Designing a minibinder against a Chloroflexota NUDIX hydrolase

The surface this binder covers, on a NUDIX hydrolase from Chloroflexota, spans loops, strands and a short helical stretch, with exposed hydrophobic side chains lying among arginines. The binder is a helical protein of 63 residues.

Target sequence: MTPPCTLDDVRAALRLPAFDGPVAQRRMAPIARPMLRAAGRPEGPRLGAVLILLYCADDDLHVVLTQRPEYDGVHAGQVSCPGGRHEPPESLGQTALRETYEEIGVPPADVELLGQLTSLYVMPSDFEVHPFVGRYLGDGRPSFIPDTREVAAILEVPLRLLLDPATRAEEEMELRGGLRLPVPFFRVGEHRVWGATAMILSEFVERLREVQGTSESASHPM

Starting binder: GLDEIKKYYAAFAQLEGVDEVDLTEKQWKQLEKFLEKNKKNKELTPKEIFELFYIFLYMIRSQ

Computed backbone of the complex, before any changes:
Amino acid sequence: MTPPCTLDDVRAALRLPAFDGPVAQRRMAPIARPMLRAAGRPEGPRLGAVLILLYCADDDLHVVLTQRPEYDGVHAGQVSCPGGRHEPPESLGQTALRETYEEIGVPPADVELLGQLTSLYVMPSDFEVHPFVGRYLGDGRPSFIPDTREVAAILEVPLRLLLDPATRAEEEMELRGGLRLPVPFFRVGEHRVWGATAMILSEFVERLREVQGTSESASHPM
Amino acid sequence: GLDEIKKYYAAFAQLEGVDEVDLTEKQWKQLEKFLEKNKKNKELTPKEIFELFYIFLYMIRSQ
């Protein structure tokens, strides 16, 4: 049984000193990633931001994820955090909030940003994703207004589910080109959450586990 | 062959969450040669091929 996670746990997890975000992310990477330097094209990578949006309901925190429509393309049906491309002059935090509002109708004023996770470089597209964690300021479940052109479904995932080790799995997936390869994922109902989203969630979950384990260890320091 | 490399590349792009990266015909030939040089008289696993795709893309984008 996974113990309940609180907003105080989240705040502590985001403030952990010297936490190895890249290692935590790689536990859910579908491909072993070589160490690549940040220096690339003269103009730098394209920037984007995503939001792990939390709300409190049923005595647990819930993470809000979105599923993309089943269009042609590499993103068809993929589950992800709300987010998108940075549009200067806004900050990356403002990108996360703006995209969340555009995609699921939760206004920026209703969200408090709590912190950031490790940025993730997607080398094939030369794109750098900056994940933020925020909490909904209203009572209970937000009133979602999905943009049906970009969002086919909203997934409301109890955080205890992501923290449960049984939710992590690795199974063969049929990929483009007819290849079948084992891919790590989080099982959320009928959905498999994999790829960059799973890497981001892996860091979040591992930070929370350290806080909960650290809390237990701190009871009897030797 | 090139057709097999393109199948692996499509899977690679899917796993990385990107649309198919636009390589020129010249770059496809360069990738084929790059993979052949790194084969070193053994069959490459899908994992090894994907790691070489990363390295190749890094090289052409760092120019």
């Amino acid at each position: 049984m996974t113990p309940p996670c609180t907003l105080d746990d989240v705040r502590a997890a985001l403030r952990l000193p010297a936490f190895d975000g890249p290692v935590a992310q790689r536990r859910m990477a579908p491909i072993a990633r070589p160490m690549l330097r940040a220096a690339g094209r003269p103009e730098g990578p394209r920037l984007g931001a995503v939001l792990i949006l939390l709300y409190c309901a049923d005595d647990d925190l819930h993470v809000v994820l979105t599923q993309r429509p089943e269009y042609d393309g590499v993103h068809a049906g993929q589950v992800s955090c709300p987010g998108g491309r940075h549009e200067p002059p806004e900050s990356l935090g403002q990108t996360a909030l703006r995209e969340t509002y555009e995609e699921i109708g939760v206004p920026p004023a209703d969200v408090e940003l709590l912190g950031q996770l490790t940025s993730l470089y997607v080398m094939p597209s030369d794109f750098e994703v900056h994940p933020f964690v925020g909490r909904y300021l209203g009572d209970g479940r937000p009133s979602f207004i999905p943009d049906t052109r970009e969002v086919a479904a909203i997934l409301e995932v109890p955080l205890r589910l992501l923290l449960d080790p049984a939710t992590r799995a690795e199974e063969e997936m049929e990929l483009r080109g007819g290849l079948r390869l084992p891919v790590p994922f989080f099982r959320v109902g009928e959905h498999r959450v994999w790829g960059a989203t799973a890497m981001i969630l892996s860091e979040f979950v591992e930070r929370l586990r350290e806080v909960q384990g650290t809390s237990e260890s701190a009871s009897h320091p030797m | 062959g090139l057709d097999e490399i393109k199948k692996y590349y499509a899977a690679f792009a899917q796993l990385e969450g990107v649309d198919e990266v636009d390589l020129t015909e010249k770059q496809w030939k360069q990738l084929e040669k790059f993979l052949e040089k790194n084969k070193k008289n053994k069959e490459l696993t899908p994992k090894e091929i994907f790691e070489l795709f990363y390295i190749f893309l890094y090289m052409i984008r760092s120019q």

The binder's first helix lies across the target's Ile31, Pro124 and Leu175. The following loop reaches the target's Val74 and His75, and the third helix meets its Pro34 and Met123. All structures and outcomes here are computed, and none has been confirmed by experiment. Each round makes swaps in the incumbent, the best binder so far, and contact partners are always target residues.

Round 1 swaps leucine 15 to phenylalanine in the first helix, where the leucine rests against Pro30, Ile31 and Leu175. This is expected to hurt, so leucine stays. The ring keeps those partners and adds Leu181 and Trp194, but the binder's Phe12 loses Ile31. The extra bulk may disturb neighboring packing.

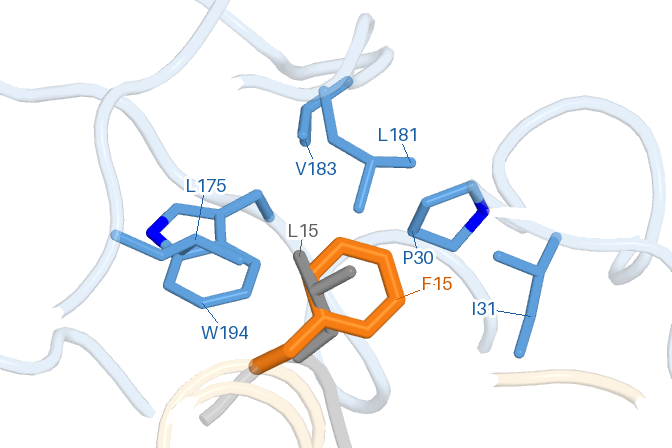
Leucine 15 to phenylalanine, with the old side chain gray, the new one orange, and target residues including Pro30, Ile31 and Leu175 blue. The close-ups each come from a single predicted structure, whose polar contacts are dashed; the description keeps to bonds found in a majority of the models.

Round 2 changes tyrosine 8 to leucine, alanine 13 to valine and glutamine 14 to glutamate, all in the first helix. The tyrosine touches Leu179, the alanine has no steady partner, and the glutamine meets Leu175 and Arg176. Predicted stability is about the same, and the incumbent stands. Both valine and glutamate form backbone hydrogen bonds to His75, while the leucine only grazes Leu179 and the binder's Val18 leaves Pro124 and Ser125. Gains and losses may cancel.

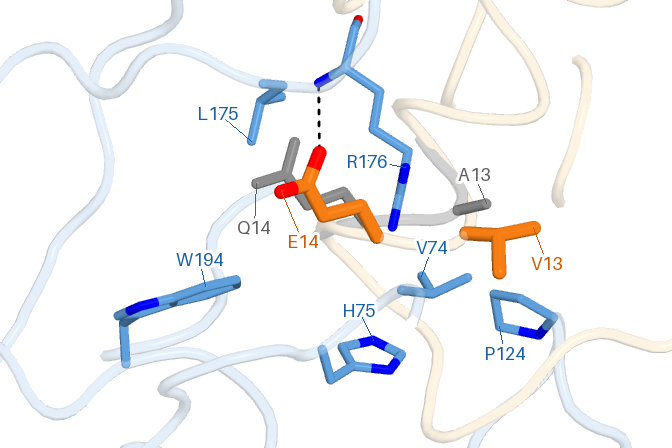
Glutamine 14 to glutamate and alanine 13 to valine, with the target's Val74, His75 and Arg176.

Round 3 takes alanine 13 to leucine, at a position with no lasting contact. The swap is predicted to stabilize the complex and is carried forward. Leucine reaches Pro124, probably burying more of that nonpolar ring, which seems to outweigh the hydrogen bond lost between the binder's Arg61 and the Pro124 backbone.

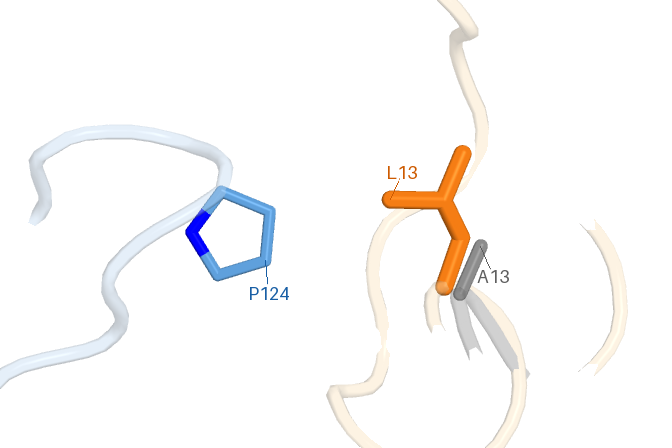
Alanine 13 to leucine, with the target's Pro124.

Round 4 combines alanine 11 to methionine, glutamine 14 to phenylalanine and leucine 15 to methionine. All three old residues touch Leu175, and the glutamine also hydrogen-bonds to the Arg176 backbone. The set is expected to hurt badly and is dropped. No reliable bound arrangement emerges, so contacts cannot explain the result, though crowding around the target's Leu175 is plausible.

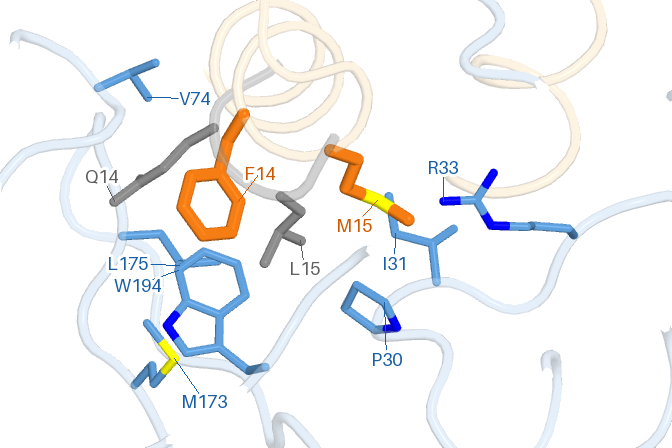
Leucine 15 to methionine and glutamine 14 to phenylalanine, overlaid on the earlier pose, with the target's Ile31, Val74 and Leu175.

Round 5 alters the third helix: phenylalanine 50 to isoleucine, glutamate 51 to glutamine and isoleucine 55 to proline. The phenylalanine lies against Ile31 and Leu181, while the other two only brush the area around Pro34. Together they are expected to help, and all enter the incumbent. The new isoleucine and glutamine both contact Ile31, and the proline has no steady partner. The helix may settle better against this loop, but no single swap can be credited.

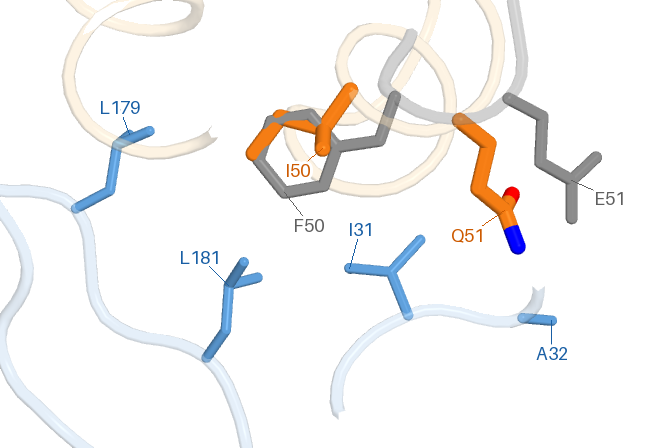
Phenylalanine 50 to isoleucine and glutamate 51 to glutamine, with the target's Ile31, Ala32 and Leu181.

Round 6 swaps glutamate 16 to phenylalanine. This first-helix glutamate forms a salt bridge with Arg33 and touches Pro124. The change is predicted to destabilize the complex and is discarded. The ring contacts Ile31, Arg33, Val122 and Pro124, but the charge pair is gone and the binder's Leu13 loses Pro124. Added packing apparently cannot repay those losses.

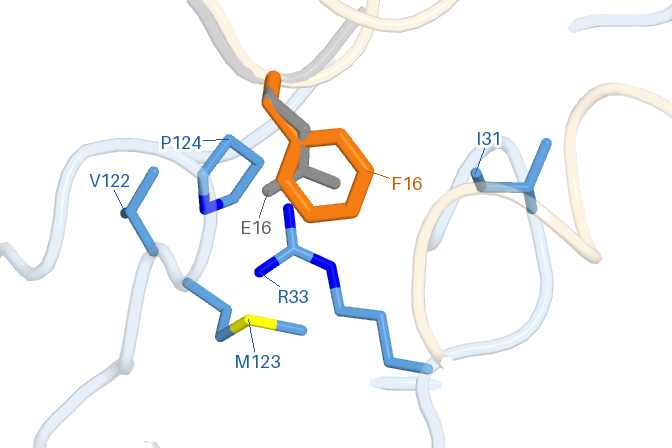
Glutamate 16 to phenylalanine, with the target's Ile31, Arg33 and Pro124.

Round 7 brings valine 18 to threonine in the loop, lysine 39 to arginine in the second helix and tyrosine 58 to aspartate in the third. The valine touches Pro124 and Ser125, the lysine has no regular partner, and the tyrosine meets Met123 and hydrogen-bonds to Arg37. The expected effect is neutral, so none is kept. Threonine hydrogen-bonds to Ser125 and aspartate forms a salt bridge with Arg37, perhaps just repaying the cost of taking polar groups out of water.

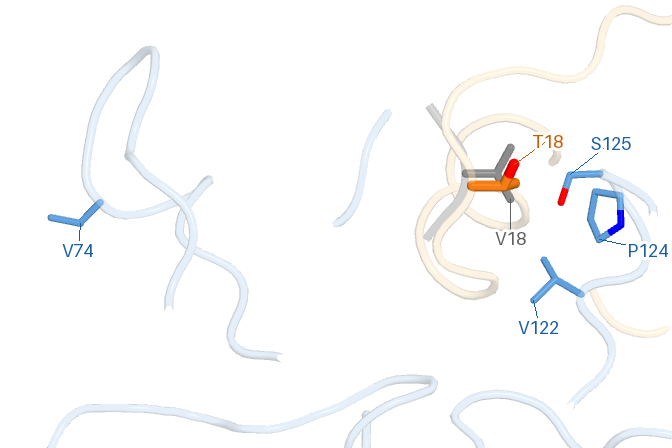
Valine 18 to threonine, with the target's Pro124 and Ser125.

Round 8 tests tyrosine 58 to aspartate alone, again replacing the ring beside Arg37 and Met123. It is expected neither to help nor to hurt, and tyrosine remains. The aspartate now only skims the target, which suggests that contacts here contribute little.

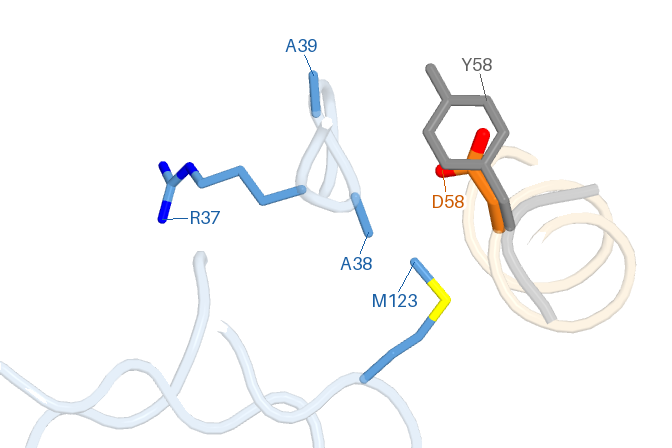
Tyrosine 58 to aspartate, with the target's Arg37 and Met123.

Round 9 changes arginine 61 to glutamine in the third helix, where the arginine hydrogen-bonds to the backbones of Met123 and Pro124. Predicted stability hardly moves, leaving the incumbent in place. Glutamine keeps the bond to Met123, so a neutral donor may suffice.

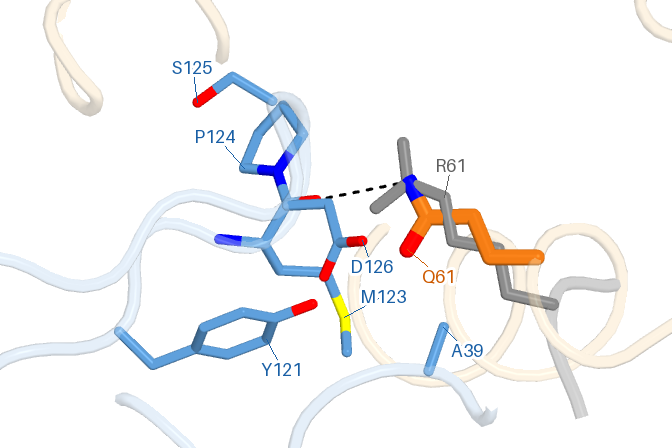
Arginine 61 to glutamine, with the target's Tyr121, Met123 and Pro124.

Round 10 swaps alanine 11 to tryptophan, replacing a methyl group that sits against Leu175 and Leu179. This is predicted to destabilize the complex, so alanine stays. Tryptophan additionally reaches Leu181 and Val183 and makes hydrogen bonds with the Arg176 and Leu179 backbones. These gains do not explain the outcome, although fitting so large a ring may impose strain.

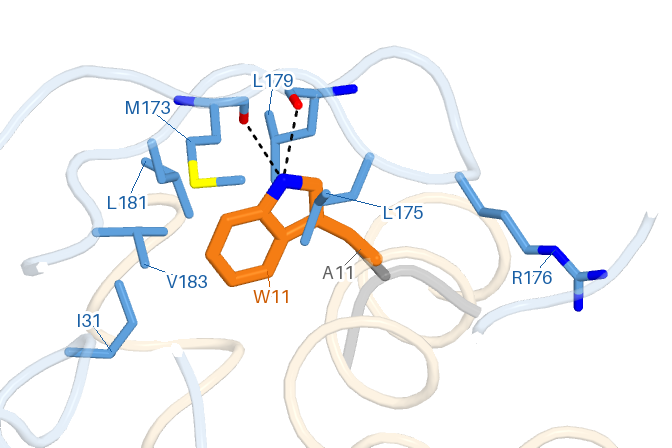
Alanine 11 to tryptophan, with the target's Leu175, Leu179, Leu181 and Val183.

Round 11 joins valine 18 to threonine, valine 21 to proline and tyrosine 58 to aspartate. In the binder's loop, Val18 touches Pro124 and Ser125 while Val21 scarcely reaches Pro124; the tyrosine meets Arg37 and Met123. The combination is expected to help and becomes the incumbent. Proline settles on Pro124, threonine touches Val122 and Pro124, and the binder's Glu20 gains a salt bridge with Arg46. Since the other two swaps appeared in a neutral set earlier, the proline is the likely contributor, perhaps by stiffening the loop.

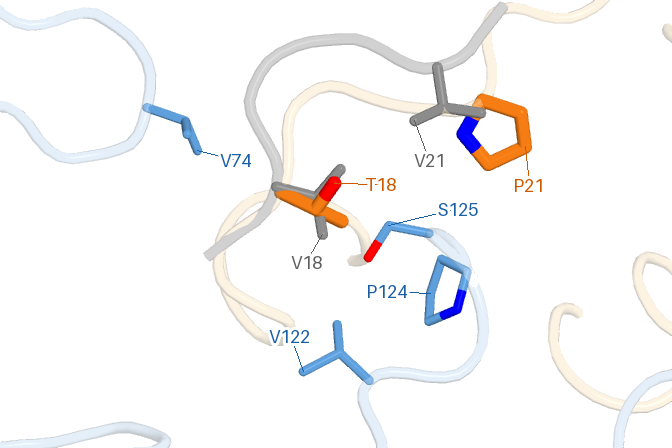
Valine 18 to threonine and valine 21 to proline, with the target's Val122, Pro124 and Ser125.

Round 12 makes aspartate 3 to glutamate in the first helix, lysine 39 to arginine and aspartate 58 to glutamate. Of these, only the binder's Asp58 has even a glancing contact, with Arg37. No real change is predicted, and the incumbent holds. None of the replacements steadily touches the target and each preserves its charge, which probably explains the indifference.

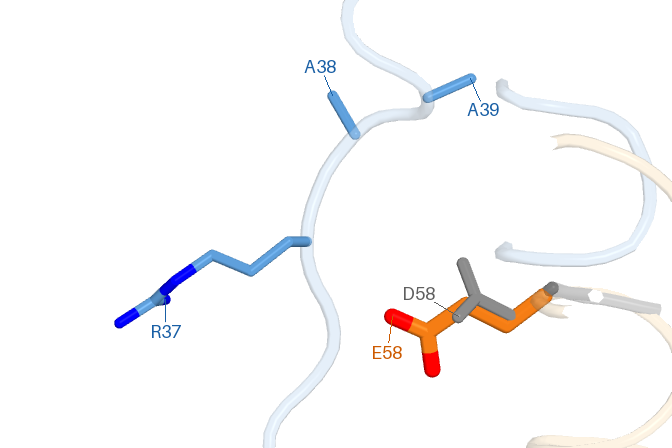
Aspartate 58 to glutamate, with the target's Arg37, Ala38 and Ala39.

Round 13 returns proline 21 to valine, replacing the ring that lies on Pro124. The reversal is expected to hurt, and proline is retained. Valine finds no lasting contact, and the binder's Arg61 stops packing against Met123. This isolates the proline's value, whether it comes from direct contact or loop shape.

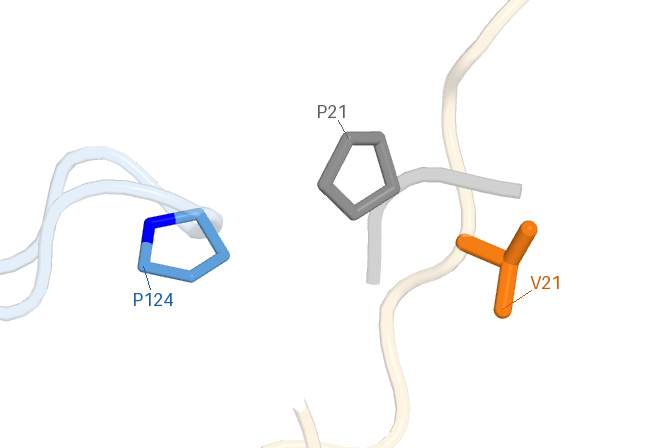
Proline 21 to valine, with the target's Pro124.

Round 14 swaps glutamate 20 to arginine in the loop, where the glutamate pairs with Arg46 and touches Ser125. The swap is predicted to destabilize the complex and is set aside. The arginine merely grazes Pro124 and Ser125. Losing the salt bridge, and bringing like charges together, is the probable cause.

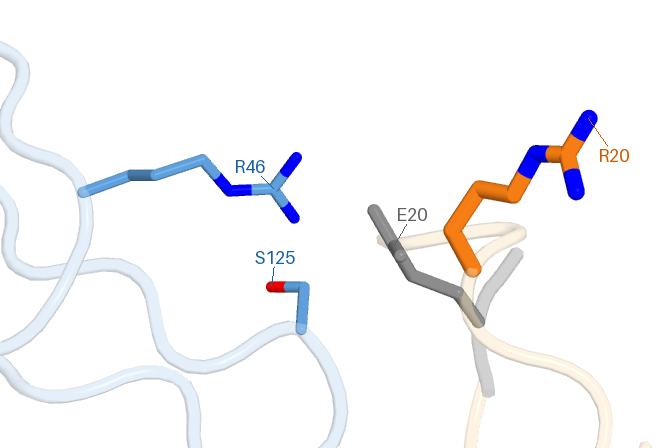
Glutamate 20 to arginine, with the target's Arg46 and Ser125.

Round 15 combines leucine 15 to asparagine, proline 21 to tyrosine and leucine 57 to valine. The binder's Leu15 covers Pro30, Ile31 and Leu175, its proline meets Pro124, and its third-helix Leu57 spans Met123 and Pro124. The set is predicted to destabilize the complex greatly and is not kept. Asparagine loses Leu175 and valine loses Pro124, while tyrosine still touches Pro124. A polar group in a greasy patch, a looser loop and thinner packing could all contribute.

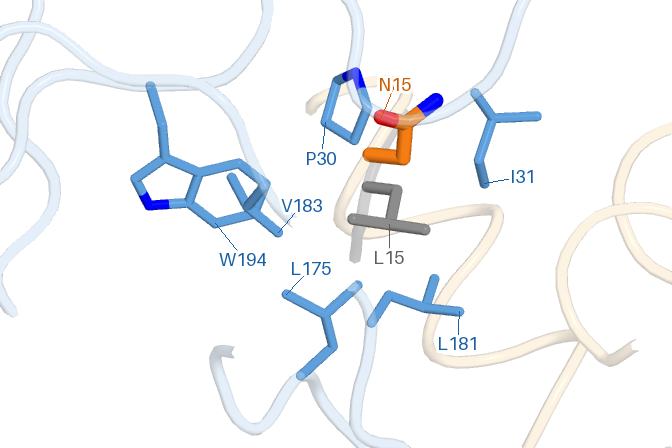
Leucine 15 to asparagine, with the target's Pro30, Ile31 and Leu175.

The best design overall comes from round 11 and is predicted to form a far more stable complex than the starting binder, with a confidently modelled interface. It carries Leu13, Thr18, Pro21, Ile50, Gln51, Pro55 and Asp58.

Final binder: GLDEIKKYYAAFLQLEGTDEPDLTEKQWKQLEKFLEKNKKNKELTPKEIIQLFYPFLDMIRSQ

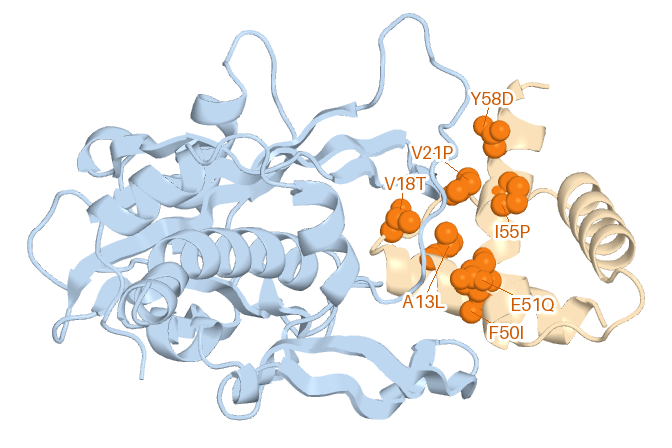
The final complex, with the target pale blue, the binder pale orange and side chains that differ from the start as orange spheres.

The predictions favor a binder that surrounds the target's Pro124 with nonpolar side chains. The binder's Leu13 and Pro21 have the most direct support, and its Phe12 and Leu57 share that surface. They also favor glutamates at binder positions 16 and 20, facing the target's Arg33 and Arg46. Near the target's Ile31 and Leu175, the preferred binder residues are modest in size: Ala11, Leu15 and, as a set, Ile50, Gln51 and Pro55. Binder position 61 accepts either hydrogen-bond donor tried, and positions 3, 39 and 58 appear tolerant. The predictions argue against aromatic bulk at binder positions 11 and 15 and against giving up either salt bridge, even when the replacement touches more of the target.